Fitting a nanobody to a MafI family immunity protein

How can a binder cover nonpolar side chains when they lie among glutamates and backbone groups that need polar partners? That is the problem at this site, formed by helices and a connecting loop on a MafI family immunity protein from Bacteroidota. All structures and binding effects described here are computed, and none has been measured.

Target sequence: MKLKSIFGNTLKNEIRDLSENILNDQWKSRIESTEIDSAGIMDCEEIISEFLEQNEFGCAFEHLTYVISETETNLTSEQANRIKQLNKKLNS

Starting nanobody: QLQLVESGGGLVQAGGSMRLSCAASGSIIGKLMGWHRQAPGKQRELVAAILQGIIIYDDSVKGRFTISRDNTKNTVYLQMNSLKVEDTAVYYCARGRGLLMTNLYWGQGTQVTVSS

Residues are numbered sequentially along each chain, without an antibody numbering scheme. At the start, the binder's L32 in CDR1 makes a backbone hydrogen bond to target S69. In CDR2, L51 rests on target S69, and I54 on L75, A80 and I83. In CDR3, R95 forms a salt bridge with target E70, R97 lies against Y66, and L99, L100 and T102 meet the helix around F61, E62 and T65.

What happens with I54->L in CDR2? The calculation disfavors it, and the starting design remains the running best. Isoleucine sits against target L75, A80 and I83, whereas the leucine variant cannot be placed reliably. The two side chains are equal in size but branch at different carbons, so this nonpolar patch probably selects for shape.

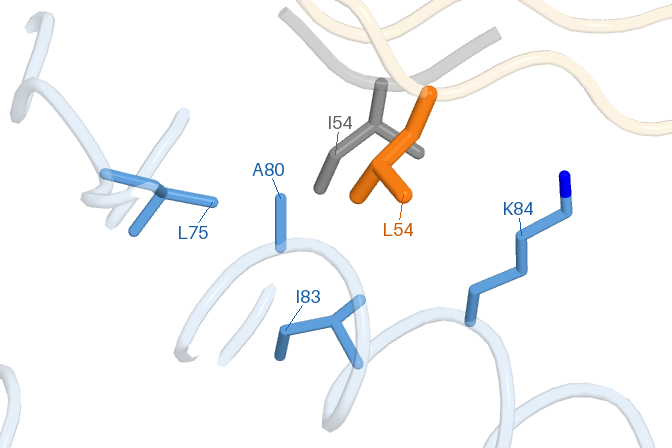
I54->L beside target L75, A80, I83 and K84, with the old side chain gray, the new one orange and target residues blue. In every panel, a dashed line is a polar contact in that particular model; the discussion ignores those that don't recur across predictions.

How does G53->Q, next door in CDR2, fare? It is favored by the calculation and joins the running best. Glycine has no lasting contact, while glutamine hydrogen bonds to the backbone of target L75 and leans on A80. Its amide likely helps by giving the target's loop a polar partner.

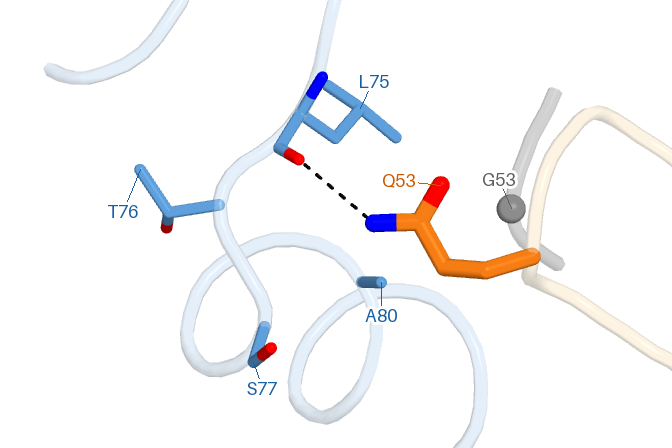
G53->Q with target L75, T76, S77 and A80.

What comes of L100->G and N103->E in CDR3? The calculation favors the pair, and both are carried forward. L100 lies against target G58, F61 and E62, with a backbone hydrogen bond to E62, but glycine only grazes E62 and N91. Position 103 has no consistent contact before or after. The contacts do not explain this gain, and neither mutation can be credited alone.

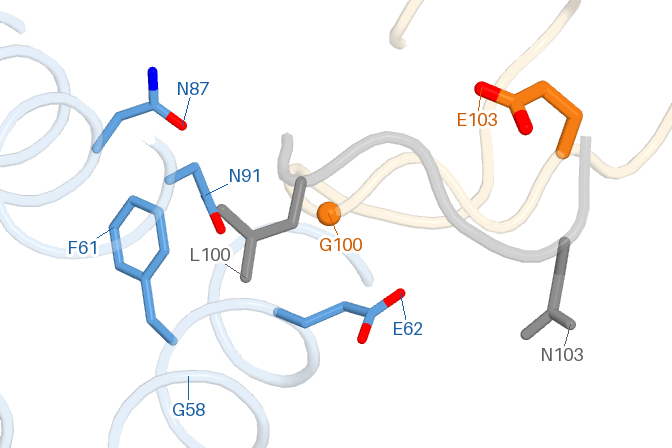
L100->G and N103->E with target G58, F61, E62 and N91.

What about I29->R, I56->H and G98->F, one in each CDR? This set is strongly disfavored. Position 29 still just brushes target E72. Histidine trades I56's packing against target N87 for a hydrogen bond and reaches N91, while phenylalanine presses on E62, which glycine scarcely meets. Meanwhile, binder Q52 loses its contact with target N74, and Q53 its hydrogen bonds to the L75 and T76 backbone. The added bulk may shift CDR2 off the target's loop.

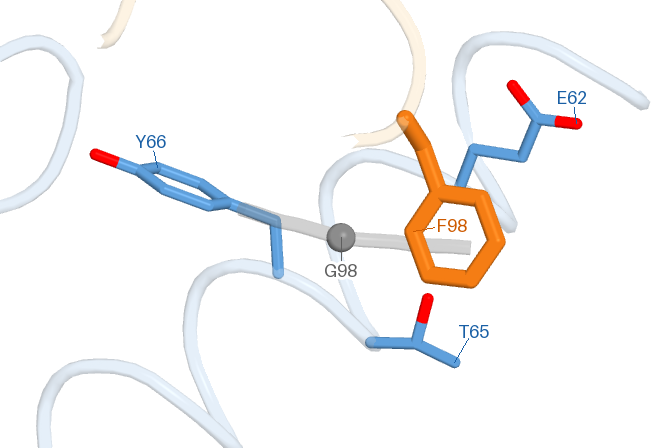
G98->F near target E62, T65 and Y66, with the old binder laid onto the new pose.

How do R95->Q and G98->D affect CDR3? The calculation disfavors them heavily. The salt bridge from position 95 to target E70 disappears, and the aspartate settles against Y66 and E62, bringing two negative charges together. Binder K31 also loses contacts with target E70 and E72, as does I56 with N87. Lost attraction and new repulsion are both plausible causes on this acidic helix.

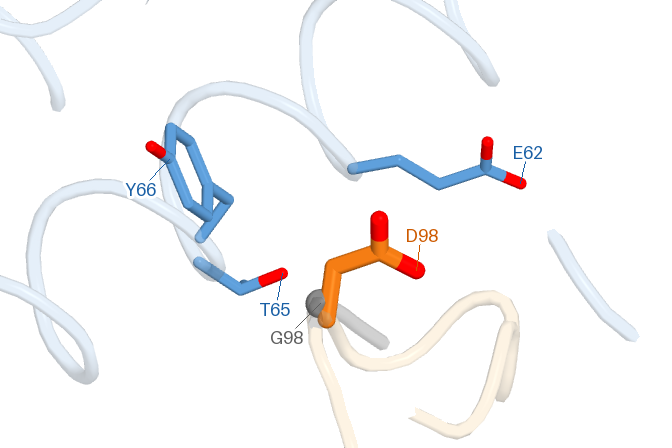
G98->D with target E62, T65 and Y66.

What does Q53->R do in CDR2? It is disfavored by a wide margin. Glutamine hydrogen bonds to the backbone of target L75 and T76 and touches A80, but with arginine no dependable complex emerges. Arginine can donate hydrogen bonds too, so the loop seems to suit the shorter, neutral amide specifically.

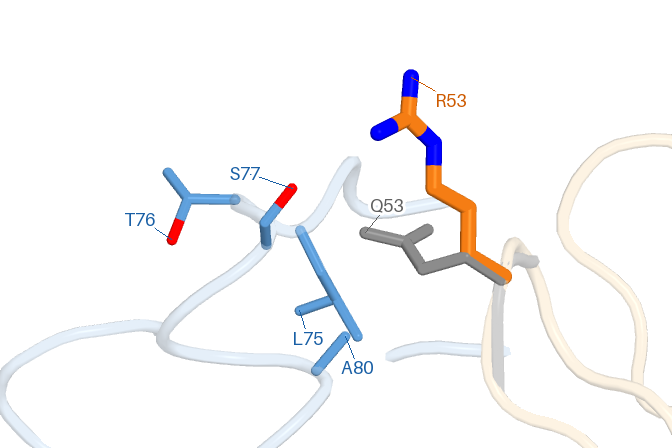
Q53->R near target L75, T76 and A80, with the variant laid onto the earlier pose.

Where do K31->R, Q52->D and G100->A lead? The calculation strongly disfavors the trio, and its position on the target becomes uncertain. In the running best, K31 in CDR1 bonds to the backbone of target E70 and forms a salt bridge with E72. Q52 in CDR2 bonds to the T73 and L75 backbone and lies along N74 and L75, while G100 in CDR3 makes little contact. Disturbing that polar network is a likely cause, though the round isolates no mutation.

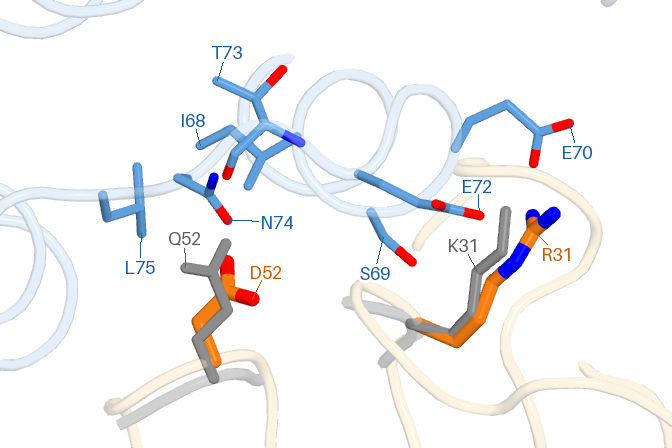
K31->R and Q52->D near target E70, E72, T73, N74 and L75, overlaid on the earlier pose.

What is the effect of I54->P and I56->L in CDR2 with G96->Y in CDR3? Together they are sharply disfavored. Beforehand, I54 covers target A80 and I83, I56 meets N87, and G96 skims S69. Afterward, there is no trustworthy arrangement to inspect. Proline restricts the backbone, leucine changes shape and tyrosine needs much more room, so any could contribute.

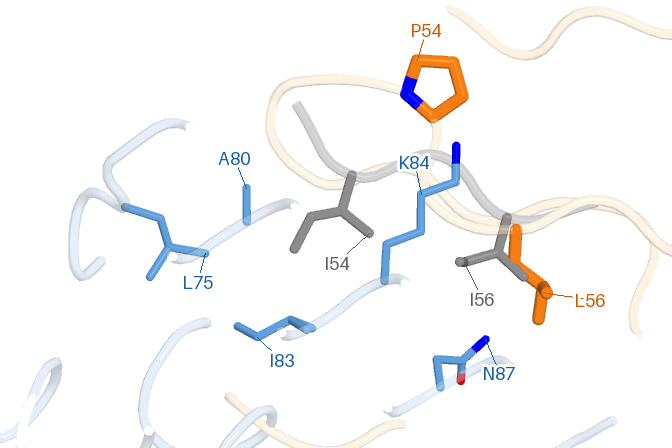
I54->P and I56->L near target A80, I83, K84 and N87, overlaid on the earlier pose.

How does CDR2 respond to Q53->V and I54->V? The calculation greatly disfavors this pair and finds no reliable fit. Valine at 53 has no amide to bond with the backbone of target L75 and T76. At 54 it keeps isoleucine's branching but offers one carbon less to A80 and I83. The first is the larger chemical change, although this round cannot separate them.

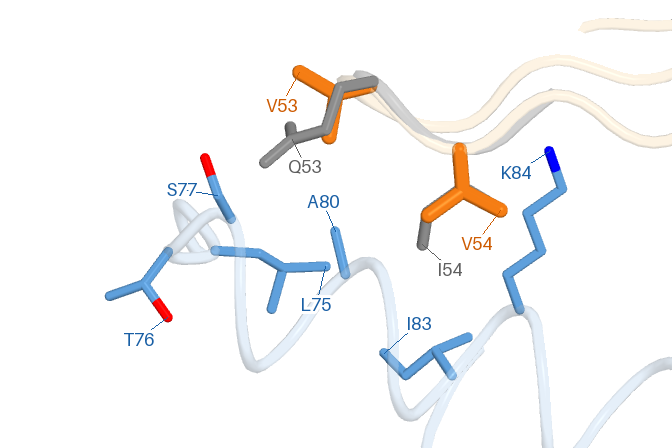
Q53->V and I54->V near target L75, T76, A80 and I83, overlaid on the earlier pose.

What follows from Q53->M and I56->T in CDR2 with T102->R in CDR3? They are strongly disfavored. Methionine keeps the contact with target A80 but gives up the hydrogen bonds to the loop, threonine hardly reaches N87, and binder Q52 slips off N74. Arginine turns T102's hydrogen bond with target E62 into a salt bridge, which apparently does not offset those losses.

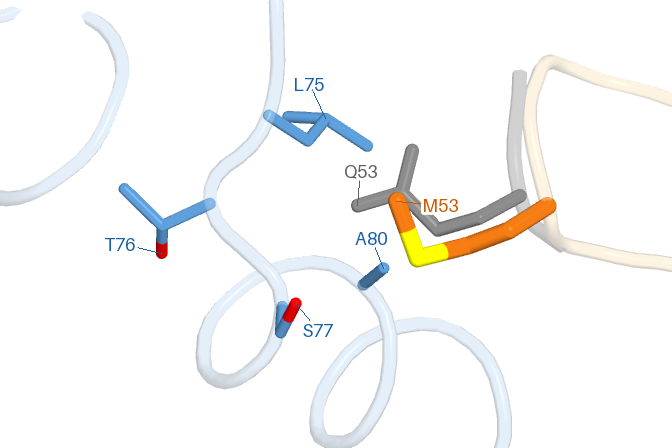
Q53->M with target L75, T76, S77 and A80.

And R97->S alone in CDR3? The calculation disfavors it. Arginine lies against target Y66, whereas serine only brushes T65 and Y66, and binder I56 loses its contact with N87. A long side chain probably covers the aromatic ring in a way serine cannot.

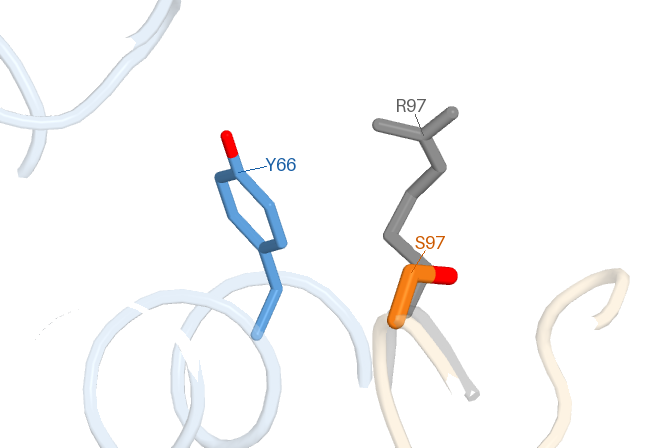
R97->S beside target Y66.

What happens when CDR3 takes G98->R and G100->N? The result is heavily disfavored. Where G98 makes only glancing contact, arginine bonds to the backbone of target E62 and rests on E62 and Y66. Position 100 remains marginal. However, binder K31 loses its hydrogen bond to E70 and its packing on E72, and I56 leaves N87. This suggests that filling space here unsettles the other loops.

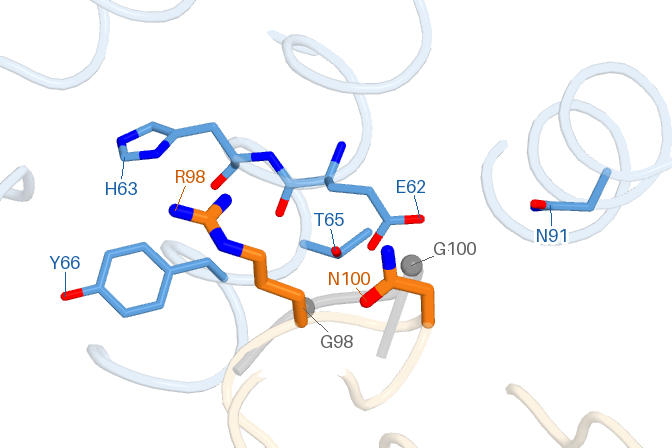
G98->R and G100->N with target E62, T65, Y66 and N91.

How does L32->V in CDR1 compare? The calculation is about indifferent, so the running best keeps leucine. The hydrogen bond to target S69 survives, as expected for one made through the backbone. Elsewhere, binder I54 gains a contact with target K84, while K31 and Q53 lose hydrogen bonds to E70 and T76, respectively.

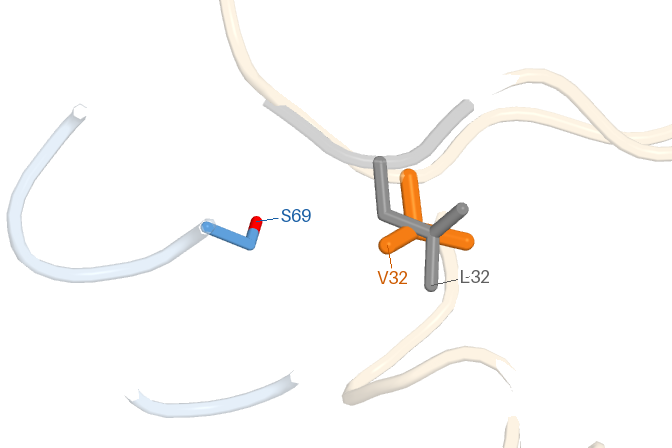
L32->V beside target S69.

What do I56->M in CDR2 and L104->V in CDR3 bring? They are disfavored by a large margin. Methionine rests on target N87 as isoleucine does, and position 104 has no persistent contact in either form. The contacts leave this outcome unexplained.

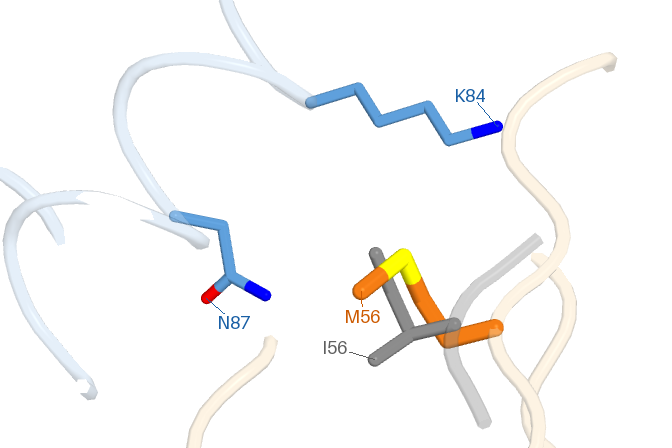
I56->M with target K84 and N87.

What about I29->S, I54->V and L99->I, one in each CDR? The calculation favors them, and all three enter the running best. Position 29 still grazes target E72, V54 still covers A80 and I83, and I99 keeps the packing on F61 and T65 and the backbone hydrogen bond to T65. These unchanged contacts do not reveal the source of the gain. Valine is evidently acceptable at 54 in this setting, which points to Q53->V as the likelier problem in the earlier pair of valines.

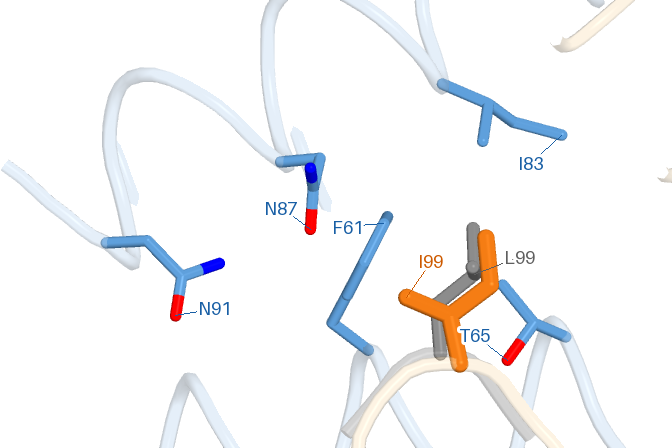
L99->I with target F61, T65, I83, N87 and N91.

How do Q53->V and I56->S fare in CDR2? The calculation strongly disfavors them and cannot settle on a placement. They remove the amide that bonds to the backbone of target L75 and shorten the side chain that meets N87. Either loss could loosen CDR2.

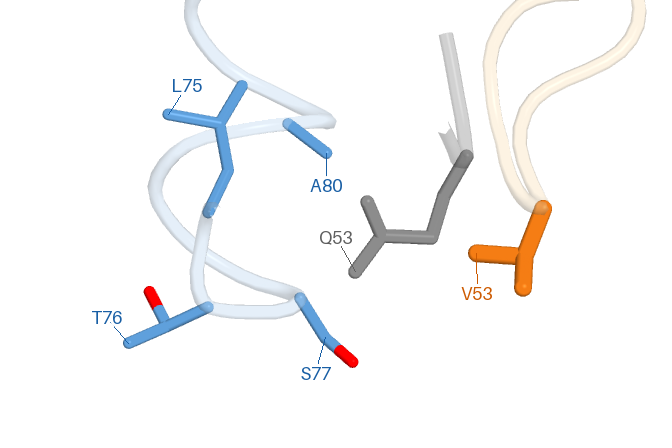
Q53->V with target L75, T76, S77 and A80.

What results from R97->D and G98->E in CDR3? This pair is greatly disfavored, with no convincing complex. The arginine that covers target Y66 is gone, and a carboxylate replaces the glycine that skims E62, T65 and Y66. Repulsion from target E62 and E70 is a reasonable inference.

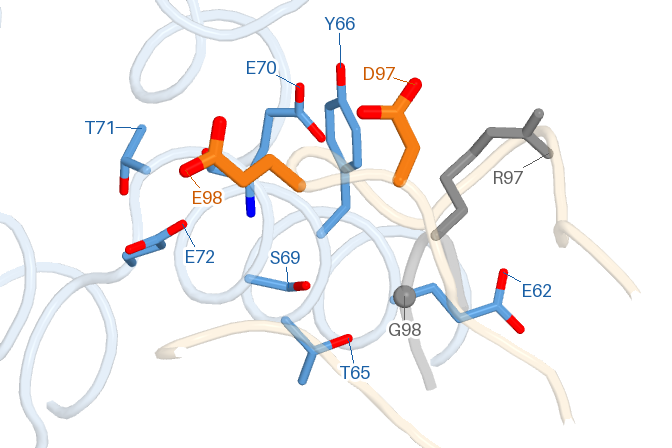
R97->D and G98->E near target E62, Y66 and E70, overlaid on the earlier pose.

The best design overall carries I29->S, G53->Q, I54->V, L99->I, L100->G and N103->E. The calculation favors it far above the start and models its interface with confidence.

Final nanobody: QLQLVESGGGLVQAGGSMRLSCAASGSISGKLMGWHRQAPGKQRELVAAILQQVIIYDDSVKGRFTISRDNTKNTVYLQMNSLKVEDTAVYYCARGRGIGMTELYWGQGTQVTVSS

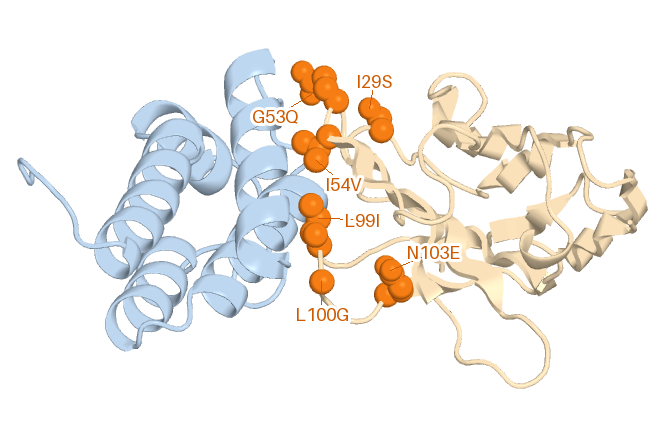
The final complex, with the target pale blue, the binder pale orange and side chains that differ from the start as orange spheres.

What, then, does this target want from a binder? Along its loop, the predictions favor neutral amides that bond to backbone, from binder Q52 and, on the clearest evidence, Q53. Against target A80 and I83, they favor isoleucine or valine at 54, both nonpolar and branched near the backbone. Binder I56 against N87, an aliphatic residue at 99 against F61 and T65, and the long R97 against Y66 extend the packing. Positive K31 and R95 pair with target E72 and E70, though neither is tested alone, and position 32 accepts leucine or valine.

The predictions also favor keeping glycine at binder positions 96, 98 and 100, with the caution that every replacement of these glycines comes alongside other mutations. They weigh against acidic residues at 97 and 98, and against bulky additions that gain a local contact while the binder loses its hold on the target's loop.